Side-chain replacements in an antibody against a DUF2132 domain-containing protein

The target is a bacterial DUF2132 domain-containing protein, possibly just one domain of it.

Target sequence: MSTPQPNNPLHGITLESMLTELVAHYGWARLGELIEIRCFNHDPSIKSSLTFLRRTPWARSQVEALYLQLKRAPAAPSDGKAGFIKPRRG

Starting antibody Fv, numbered sequentially along each chain: VH: QITLKESGPTLVKPTQTLTLTCTVSGFSLTDYNMHWIRQPPGKALEWLGVIFSKGRKSYNAAFMSRLTITKDNSKNQVVLTMNNMDPVDTATYYCARLSRPIGDLDYWGQGTLVTVSS VL: DIQMTQSPSSLSASVGDRVTITCKASQDIAEYLAWYQQKPGKAPKLLIYDADNLHTGVPDRFSGSGYGTDFTFTISSLQPEDIATYFCQQNVISPTTFGQGTKLEIK

Here is the predicted structure of the unmutated complex.
């Protein structure tokens, strides 16, 4: 590590917050295409997905990677519709 | 009564395209995900892919360059197309239904053996 | 991909014996493991889902247990009609993958 863990890009971000934002942005169907795990493709819900992801580091890592890809995009535009995606840094 | 039946050619020459049809009865393809699985003689089952009830598809990466799964809900048919067949593709091919409450494959067709040889 | 490794690859037992087959996943799959029975020339038949739940119509001499990476399938008292190959399957991530099978024979 070039620096202590304060450089973690996920610092202060809960798994629930990440998942909520990913579902708002992609919806369950597209999220399940991008990460082809059971909890996103069979009776998906925030609760059941969090239960699995909290216990399963390899799956959580895929969710975290997708979240970071989403946050590296330019700030999301406001188009006057209720978007499912909130800009990460406002 | 729920039934699934695979049909199509049993002998295919190398490089040819295989087309198999799974005909179902006793349930609607708009309600169930449908899978294709194959079993080479004496070997483990290999998952090929799925077509979801709503039409989305997902393929095993090992086959995705030459594999297509389609369906016709009104005809109760799911179709597997596999290009550029090779003798190593000799296997029994199955269609199977994903149980909605369980999430595992509860009904399978009887299977059809496809031999790929010159 | 998650690799599923069964042991033993073959097993010979007498009627009435307790039979145990194991399945190991290369990564944590929680409880999402299924067991199938396949008789010669037939399609697989679902016996157990989510590691330890008996599928409808399956005799209660069949059972399963396990969580995470290590799973066990048991036949409490072997019957002549139980001659088959048994497979485990993970259904937690694409591609779903199967164990190589355990061939069960009667002595």
């Amino acid at each position: 590590m070039s620096t202590p863990q304060p450089n973690n890009p996920l610092h202060g971000i809960t798994l629930e917050s990440m998942l909520t934002e990913l579902v708002a942005h992609y919806g369950w169907a597209r999220l399940g295409e991008l990460i082809e795990i059971r909890c996103f493709n069979h009776d998906p819900s925030i609760k059941s997905s969090l239960t699995f992801l909290r216990r399963t580091p390899w799956a959580r890592s895929q969710v975290e990677a997708l979240y970071l890809q989403l946050k590296r995009a330019p700030a999301a535009p406001s188009d006057g519709k209720a978007g499912f995606i909130k800009p990460r840094r406002g | 009564q729920i039934t699934l039946k695979e049909s199509g050619p049993t002998l295919v020459k190398p490089t040819q395209t295989l087309t198999l049809t799974c005909t179902v009865s006793g349930f609607s393809l708009t309600d169930y995900n449908m899978h294709w699985i194959r079993q080479p003689p004496g070997k483990a089952l290999e998952w090929l892919g799925v077509i979801f009830s709503k039409g989305r598809k997902s393929y095993n990466a090992a086959f995705m360059s030459r594999l297509t799964i389609t369906k016709d809900n009104s005809k109760n048919q799911v179709v597997l197309t596999m290009n550029n067949m090779d003798p190593v593709d000799t296997a029994t091919y199955y269609c199977a239904r994903l149980s909605r409450p369980i999430g595992d494959l509860d009904y399978w067709g009887q299977g059809t053996l496809v031999t790929v040889s010159s | 991909d998650i690799q599923m490794t069964q042991s033993p690859s073959s097993l010979s037992a007498s009627v009435g014996d307790r039979v145990t087959i194991t399945c190991k996943a290369s990564q944590d799959i929680a409880e999402y493991l299924a067991w199938y029975q396949q008789k010669p020339g037939k399609a697989p038949k679902l016996l157990i889902y989510d590691a330890d739940n008996l599928h409808t119509g399956v005799p209660d001499r069949f059972s399963g247990s396990g969580y995470g990476t290590d799973f066990t399938f048991t036949i409490s008292s072997l019957q002549p009609e139980d001659i088959a190959t048994y497979f485990c399957q993970q259904n937690v991530i694409s591609p779903t993958t199967f164990g190589q099978g355990t061939k069960l024979e009667i002595k």

All structures and outcomes here are computed rather than measured, so read every binding effect as a prediction.

Should light-chain Asp50Phe, in CDR-L2, be considered a downgrade from the starting design, our template?

Result: Yes, a predicted downgrade, so the template stays. Light-chain Asp50 forms a salt bridge with target Arg38, while the phenylalanine variant has no reliable pose. Losing the charge or crowding the site with a ring could be responsible.

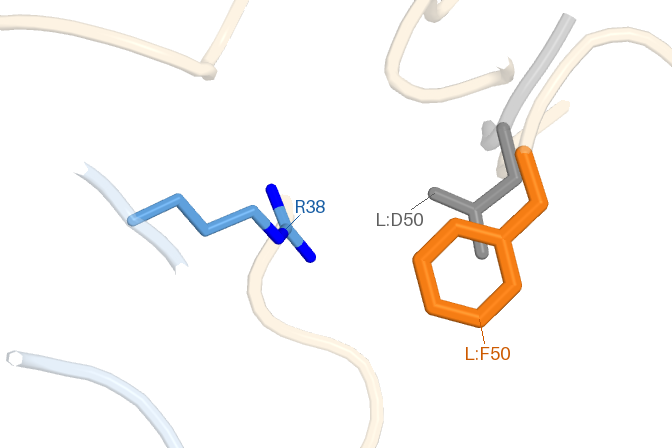
Light-chain Asp50Phe beside target Arg38, with the old side chain in gray, the new one in orange and the target in blue. These views use one predicted model apiece and draw its polar contacts as dashes; the description keeps to bonds found in a majority of the models.

Could you say whether heavy-chain Phe52Asn, in CDR-H2, is a favourable change?

Result: No, it is predicted to be very unfavourable, and we drop it. The phenylalanine rests against target Asn41, and with asparagine the complex cannot be placed with confidence. A small polar amide probably cannot replace the ring's broad packing surface.

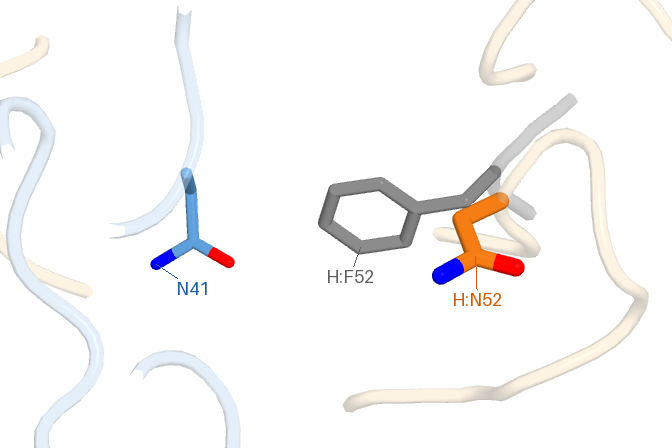
Heavy-chain Phe52Asn beside target Asn41.

Heavy-chain Arg56Leu, also in CDR-H2: keep or toss?

Result: Toss; predicted binding worsens sharply. The arginine lies against target Glu33, pairs with its charge and hydrogen-bonds to target Asn41. Leucine can supply neither polar interaction, which may be why no convincing pose emerges.

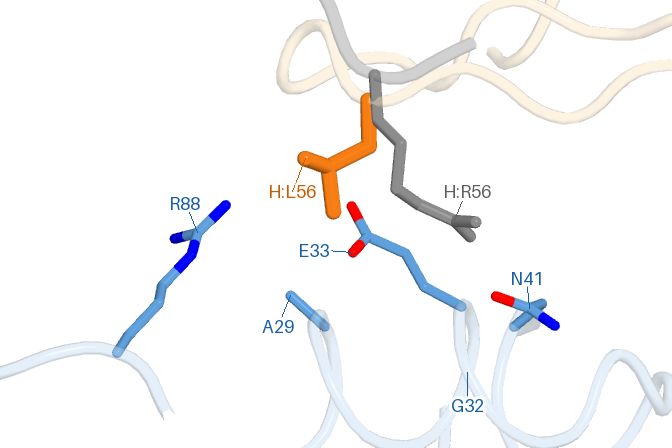
Heavy-chain Arg56Leu with target Ala29, Gly32, Glu33, Asn41 and Arg88.

Is heavy-chain Gly103Ser, in CDR-H3, a step down from the template?

Result: Yes, a computed step down, so glycine stays. It only grazes target Arg38 and His42, yet serine leaves the pose uncertain. Such faint contacts explain little, though the loop may need glycine's small size or backbone freedom.

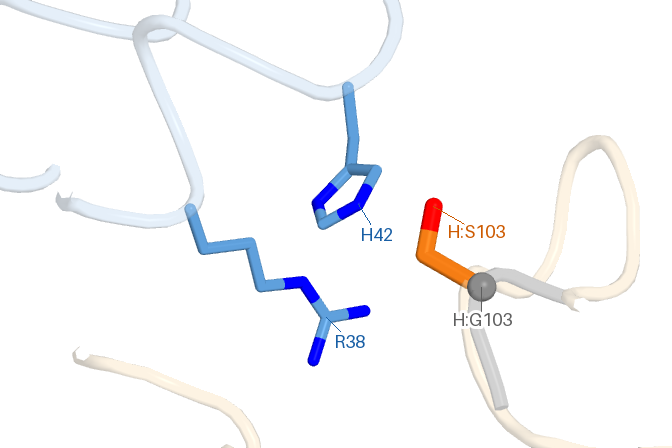
Heavy-chain Gly103Ser with target Arg38 and His42.

Would you call heavy-chain Ser58Leu, in CDR-H2, favourable for binding?

Result: No, the prediction is strongly unfavourable, and we discard it. The serine hydrogen-bonds to target Glu36, whereas the variant finds no dependable pose. Leucine would offer that carboxylate a greasy surface where it had a hydroxyl, a likely mismatch.

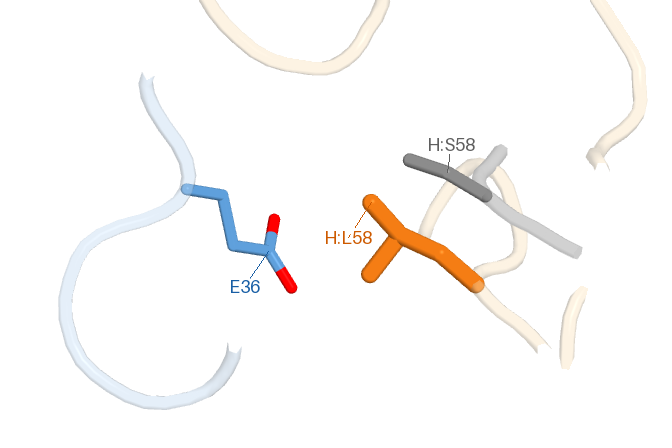
Heavy-chain Ser58Leu beside target Glu36.

And heavy-chain Ser58His, at the same position: keep or toss?

Result: Toss; modelled binding is far worse. Histidine can donate a hydrogen bond in principle, but no trustworthy pose shows it taking over serine's bond to target Glu36. With both a polar and a nonpolar larger residue failing, the site seems to need something small.

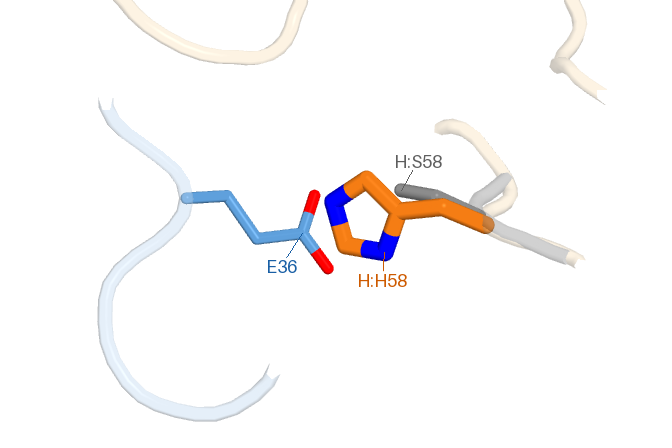
Heavy-chain Ser58His beside target Glu36, with the variant laid onto the template's pose.

Does heavy-chain Arg56Phe count as a downgrade?

Result: Yes, a large predicted downgrade, and arginine stays. A phenyl ring cannot reproduce the salt bridge to target Glu33 or the hydrogen bond to target Asn41, and the pose again becomes doubtful. As with leucine, hydrophobic bulk appears to be a poor substitute.

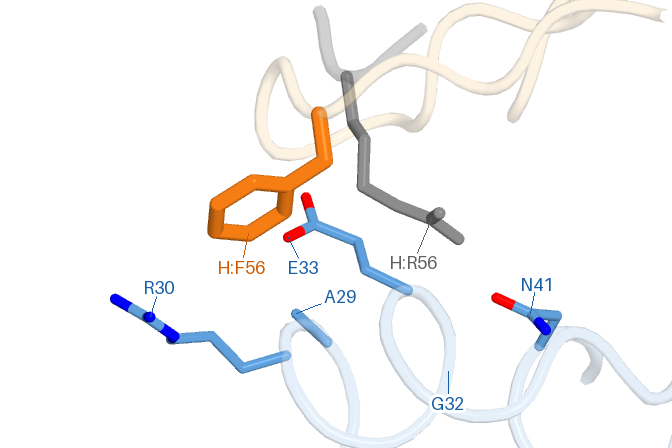
Heavy-chain Arg56Phe with target Ala29, Arg30, Gly32, Glu33 and Asn41.

May I ask whether heavy-chain Asp104Trp, in CDR-H3, is a favourable replacement?

Result: It is about neutral in the prediction, and the template is unchanged. Both residues merely brush target Arg38. Nearby, that arginine loses its salt bridge to light-chain Asp50 and its backbone hydrogen bond with light-chain Asn91, which now packs against it instead. The new packing may offset the losses, or that salt bridge may matter less than light-chain Asp50Phe suggests.

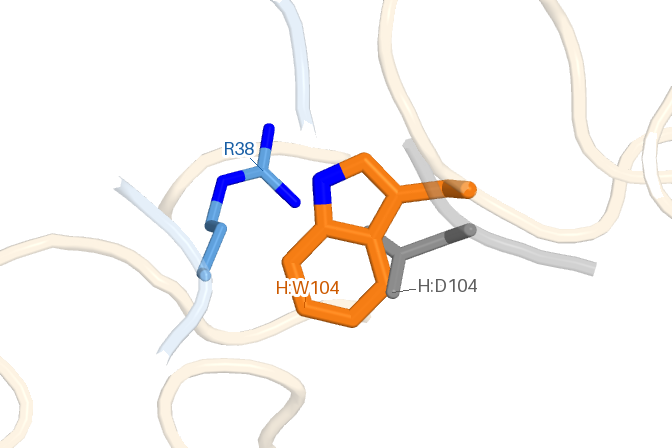
Heavy-chain Asp104Trp beside target Arg38.

Light-chain Ala30Val, in CDR-L1: keep or toss, binding-wise?

Result: Keep; predicted binding improves, and this variant becomes the template. Alanine sits against target Phe52. Valine holds that contact and also reaches target Arg55. Its two extra carbons plausibly fill space between the aromatic ring and the arginine, whose long stem offers nonpolar surface too.

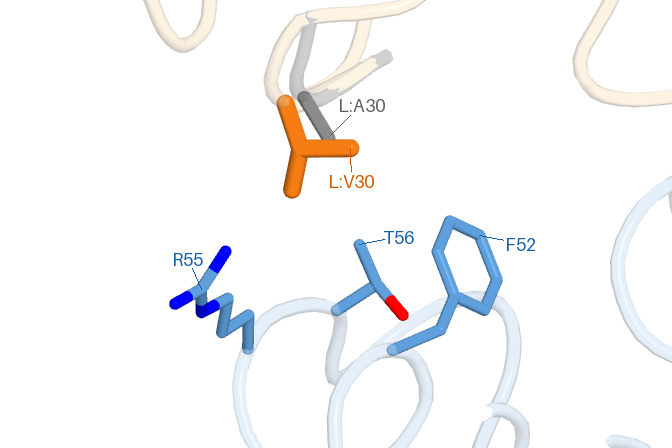
Light-chain Ala30Val with target Phe52, Arg55 and Thr56.

Should light-chain Ser94Ala, in CDR-L3, be considered a downgrade from this new template?

Result: No, essentially a lateral move as computed, and it is not carried forward. Alanine gives up serine's side-chain hydrogen bond to target Glu36 but retains the packing and the bond between their backbones. The hydroxyl therefore looks dispensable here.

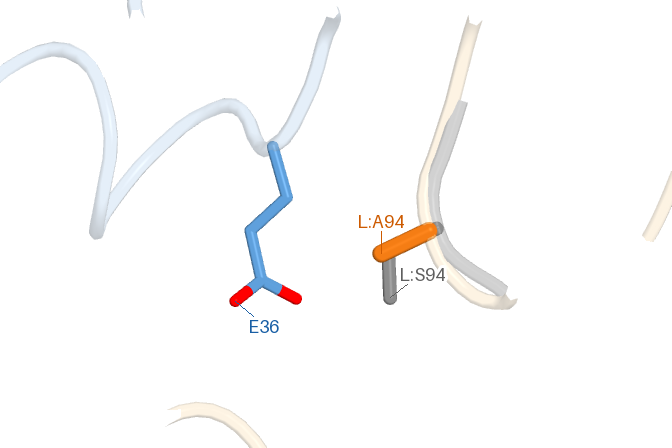
Light-chain Ser94Ala beside target Glu36.

Could you say whether heavy-chain Arg56Asn helps binding?

Result: No, it is predicted to be unfavourable, and we retain arginine. Asparagine hydrogen-bonds to target Glu33, but the salt bridge, the packing and the bond to target Asn41 disappear, and the pose shifts. The setback is milder than those of leucine and phenylalanine on the earlier template, suggesting that polarity recovers part of what arginine's length and charge provide.

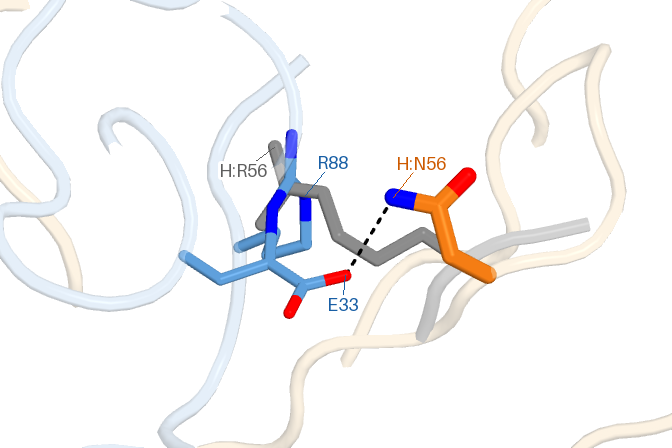
Heavy-chain Arg56Asn with target Glu33 and Arg88, the old binder laid onto the new pose.

Light-chain Ser94Leu: do we keep it or toss it?

Result: Keep; modelled binding improves, and leucine joins light-chain Val30 in the template. Like serine, it packs against target Glu36 and shares a backbone-to-backbone hydrogen bond with it, so the contacts alone do not explain the gain. Since alanine is neutral, leucine's larger surface is a likelier cause than removal of the hydroxyl.

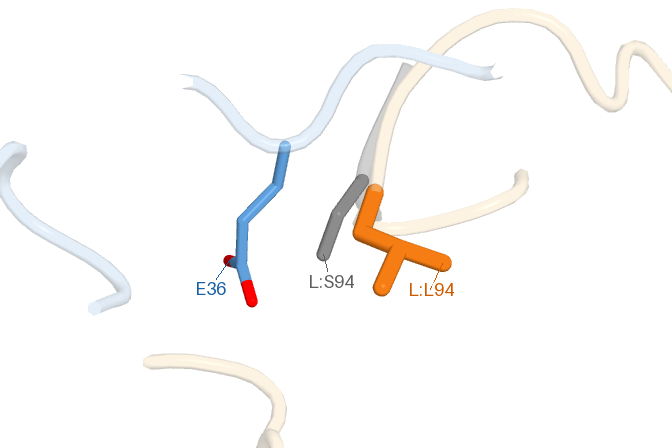
Light-chain Ser94Leu beside target Glu36.

Is light-chain Val92Phe, nearby in CDR-L3, a downgrade?

Result: Yes, a severe one by prediction, so valine stays. It nestles against target Phe52 and Trp58 while its backbone bonds to the backbone of target Arg38. Phenylalanine yields no credible pose. The ring is probably too large for this spot and may push the two backbones apart.

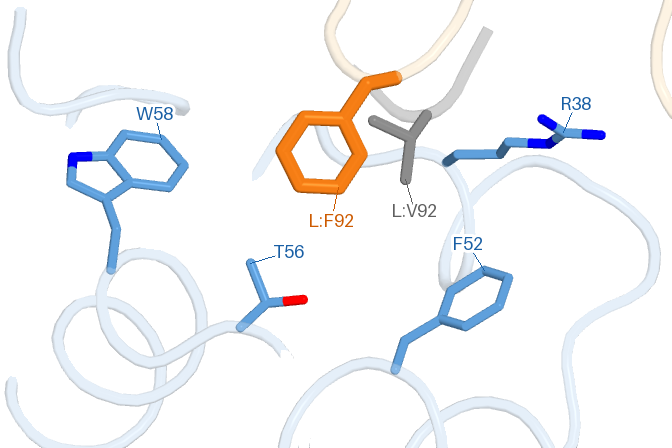
Light-chain Val92Phe with target Arg38, Phe52, Thr56 and Trp58.

Would you expect light-chain Tyr32His, in CDR-L1, to be favourable?

Result: Yes, it is predicted to be favourable, and it enters the template. Tyrosine packs against target Arg38, and histidine preserves that packing while adding a hydrogen bond. An uncharged histidine has a ring nitrogen that can accept a bond from arginine, which plausibly accounts for the gain.

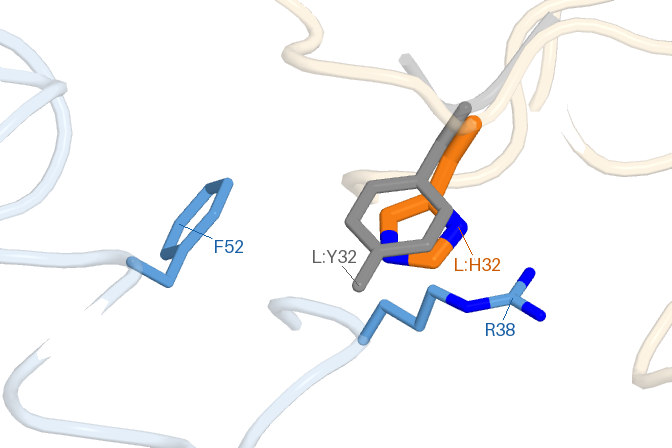
Light-chain Tyr32His with target Arg38 and Phe52.

Heavy-chain Ile102Tyr, in CDR-H3: keep or toss?

Result: Either; expected binding is about the same, and the template keeps isoleucine. Both residues make a backbone hydrogen bond to target Arg38. A contact made through the main chain presumably depends little on which side chain is attached.

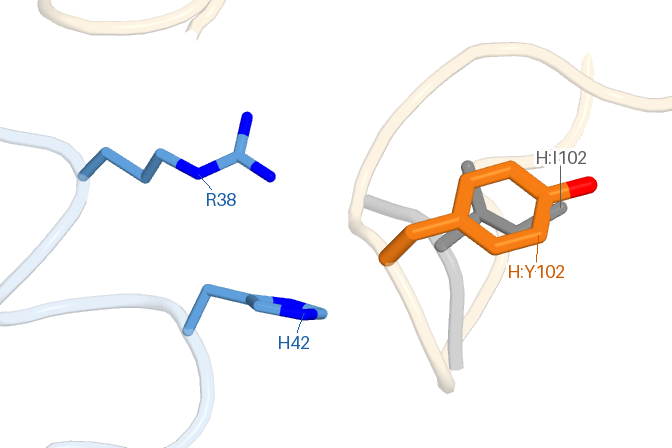
Heavy-chain Ile102Tyr with target Arg38 and His42.

Should heavy-chain Ser99Asn, also in CDR-H3, be considered a downgrade?

Result: Yes, a predicted downgrade, and we leave it out. Serine lightly touches target His42, while asparagine makes no lasting target contact. So small a loss hardly explains the outcome, although the larger amide might disturb the loop.

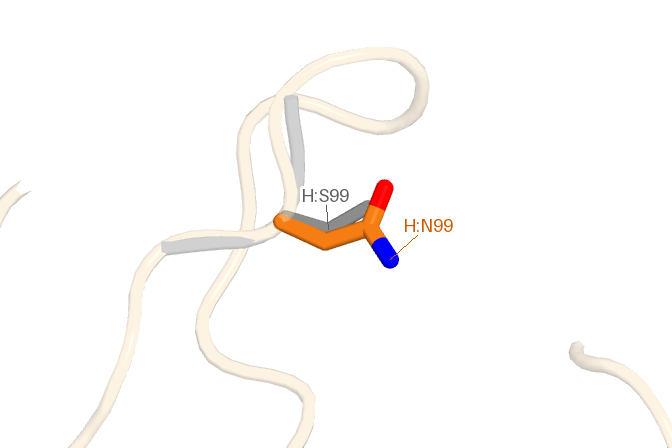
Heavy-chain Ser99Asn, with no target residue close enough to be drawn.

The best design overall carries light-chain Ala30Val + Tyr32His + Ser94Leu. It is predicted to bind far better than the starting antibody, and its interface is modelled with confidence.

Final sequence: VH: QITLKESGPTLVKPTQTLTLTCTVSGFSLTDYNMHWIRQPPGKALEWLGVIFSKGRKSYNAAFMSRLTITKDNSKNQVVLTMNNMDPVDTATYYCARLSRPIGDLDYWGQGTLVTVSS VL: DIQMTQSPSSLSASVGDRVTITCKASQDIVEHLAWYQQKPGKAPKLLIYDADNLHTGVPDRFSGSGYGTDFTFTISSLQPEDIATYFCQQNVILPTTFGQGTKLEIK

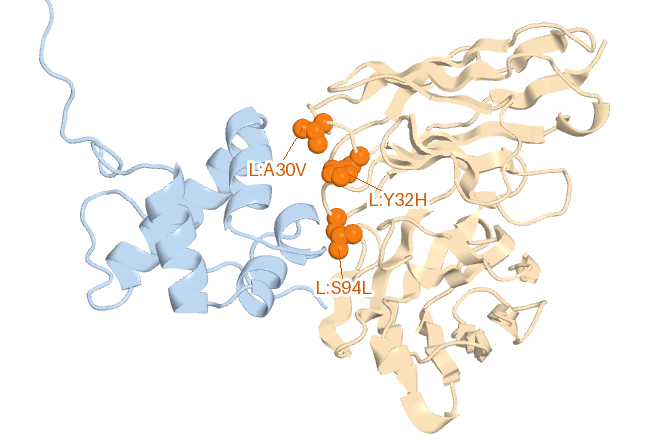
The whole final complex, with the target in pale blue, the binder in pale orange and the side chains that differ from the start as orange spheres.

What, then, does this target want from a binder? The predictions favour surrounding target Arg38 with polar partners: histidine at light-chain 32, aspartate at light-chain 50, and backbone hydrogen bonds from light-chain Asn91 and Val92 and heavy-chain Ile102 and Gly103. Against target Phe52, Arg55 and Trp58, they favour compact hydrophobic side chains, with valine at light-chain 30 and 92. Beside target Glu36, they prefer leucine at light-chain 94 but a small hydrogen-bonding serine at heavy-chain 58, so one target residue can suit quite different neighbours.

They also favour an aromatic ring at heavy-chain 52 against target Asn41, and a long, positively charged arginine at heavy-chain 56, whose salt bridge is to target Glu33 at the start and target Glu36 in the final model. Heavy-chain 102 and 104 tolerate the aromatic replacements tried, without predicted gain. The predictions argue against stripping the charge from heavy-chain 56, putting phenylalanine at light-chain 50 or 92, and enlarging the small residues at heavy-chain 58, 99 and 103.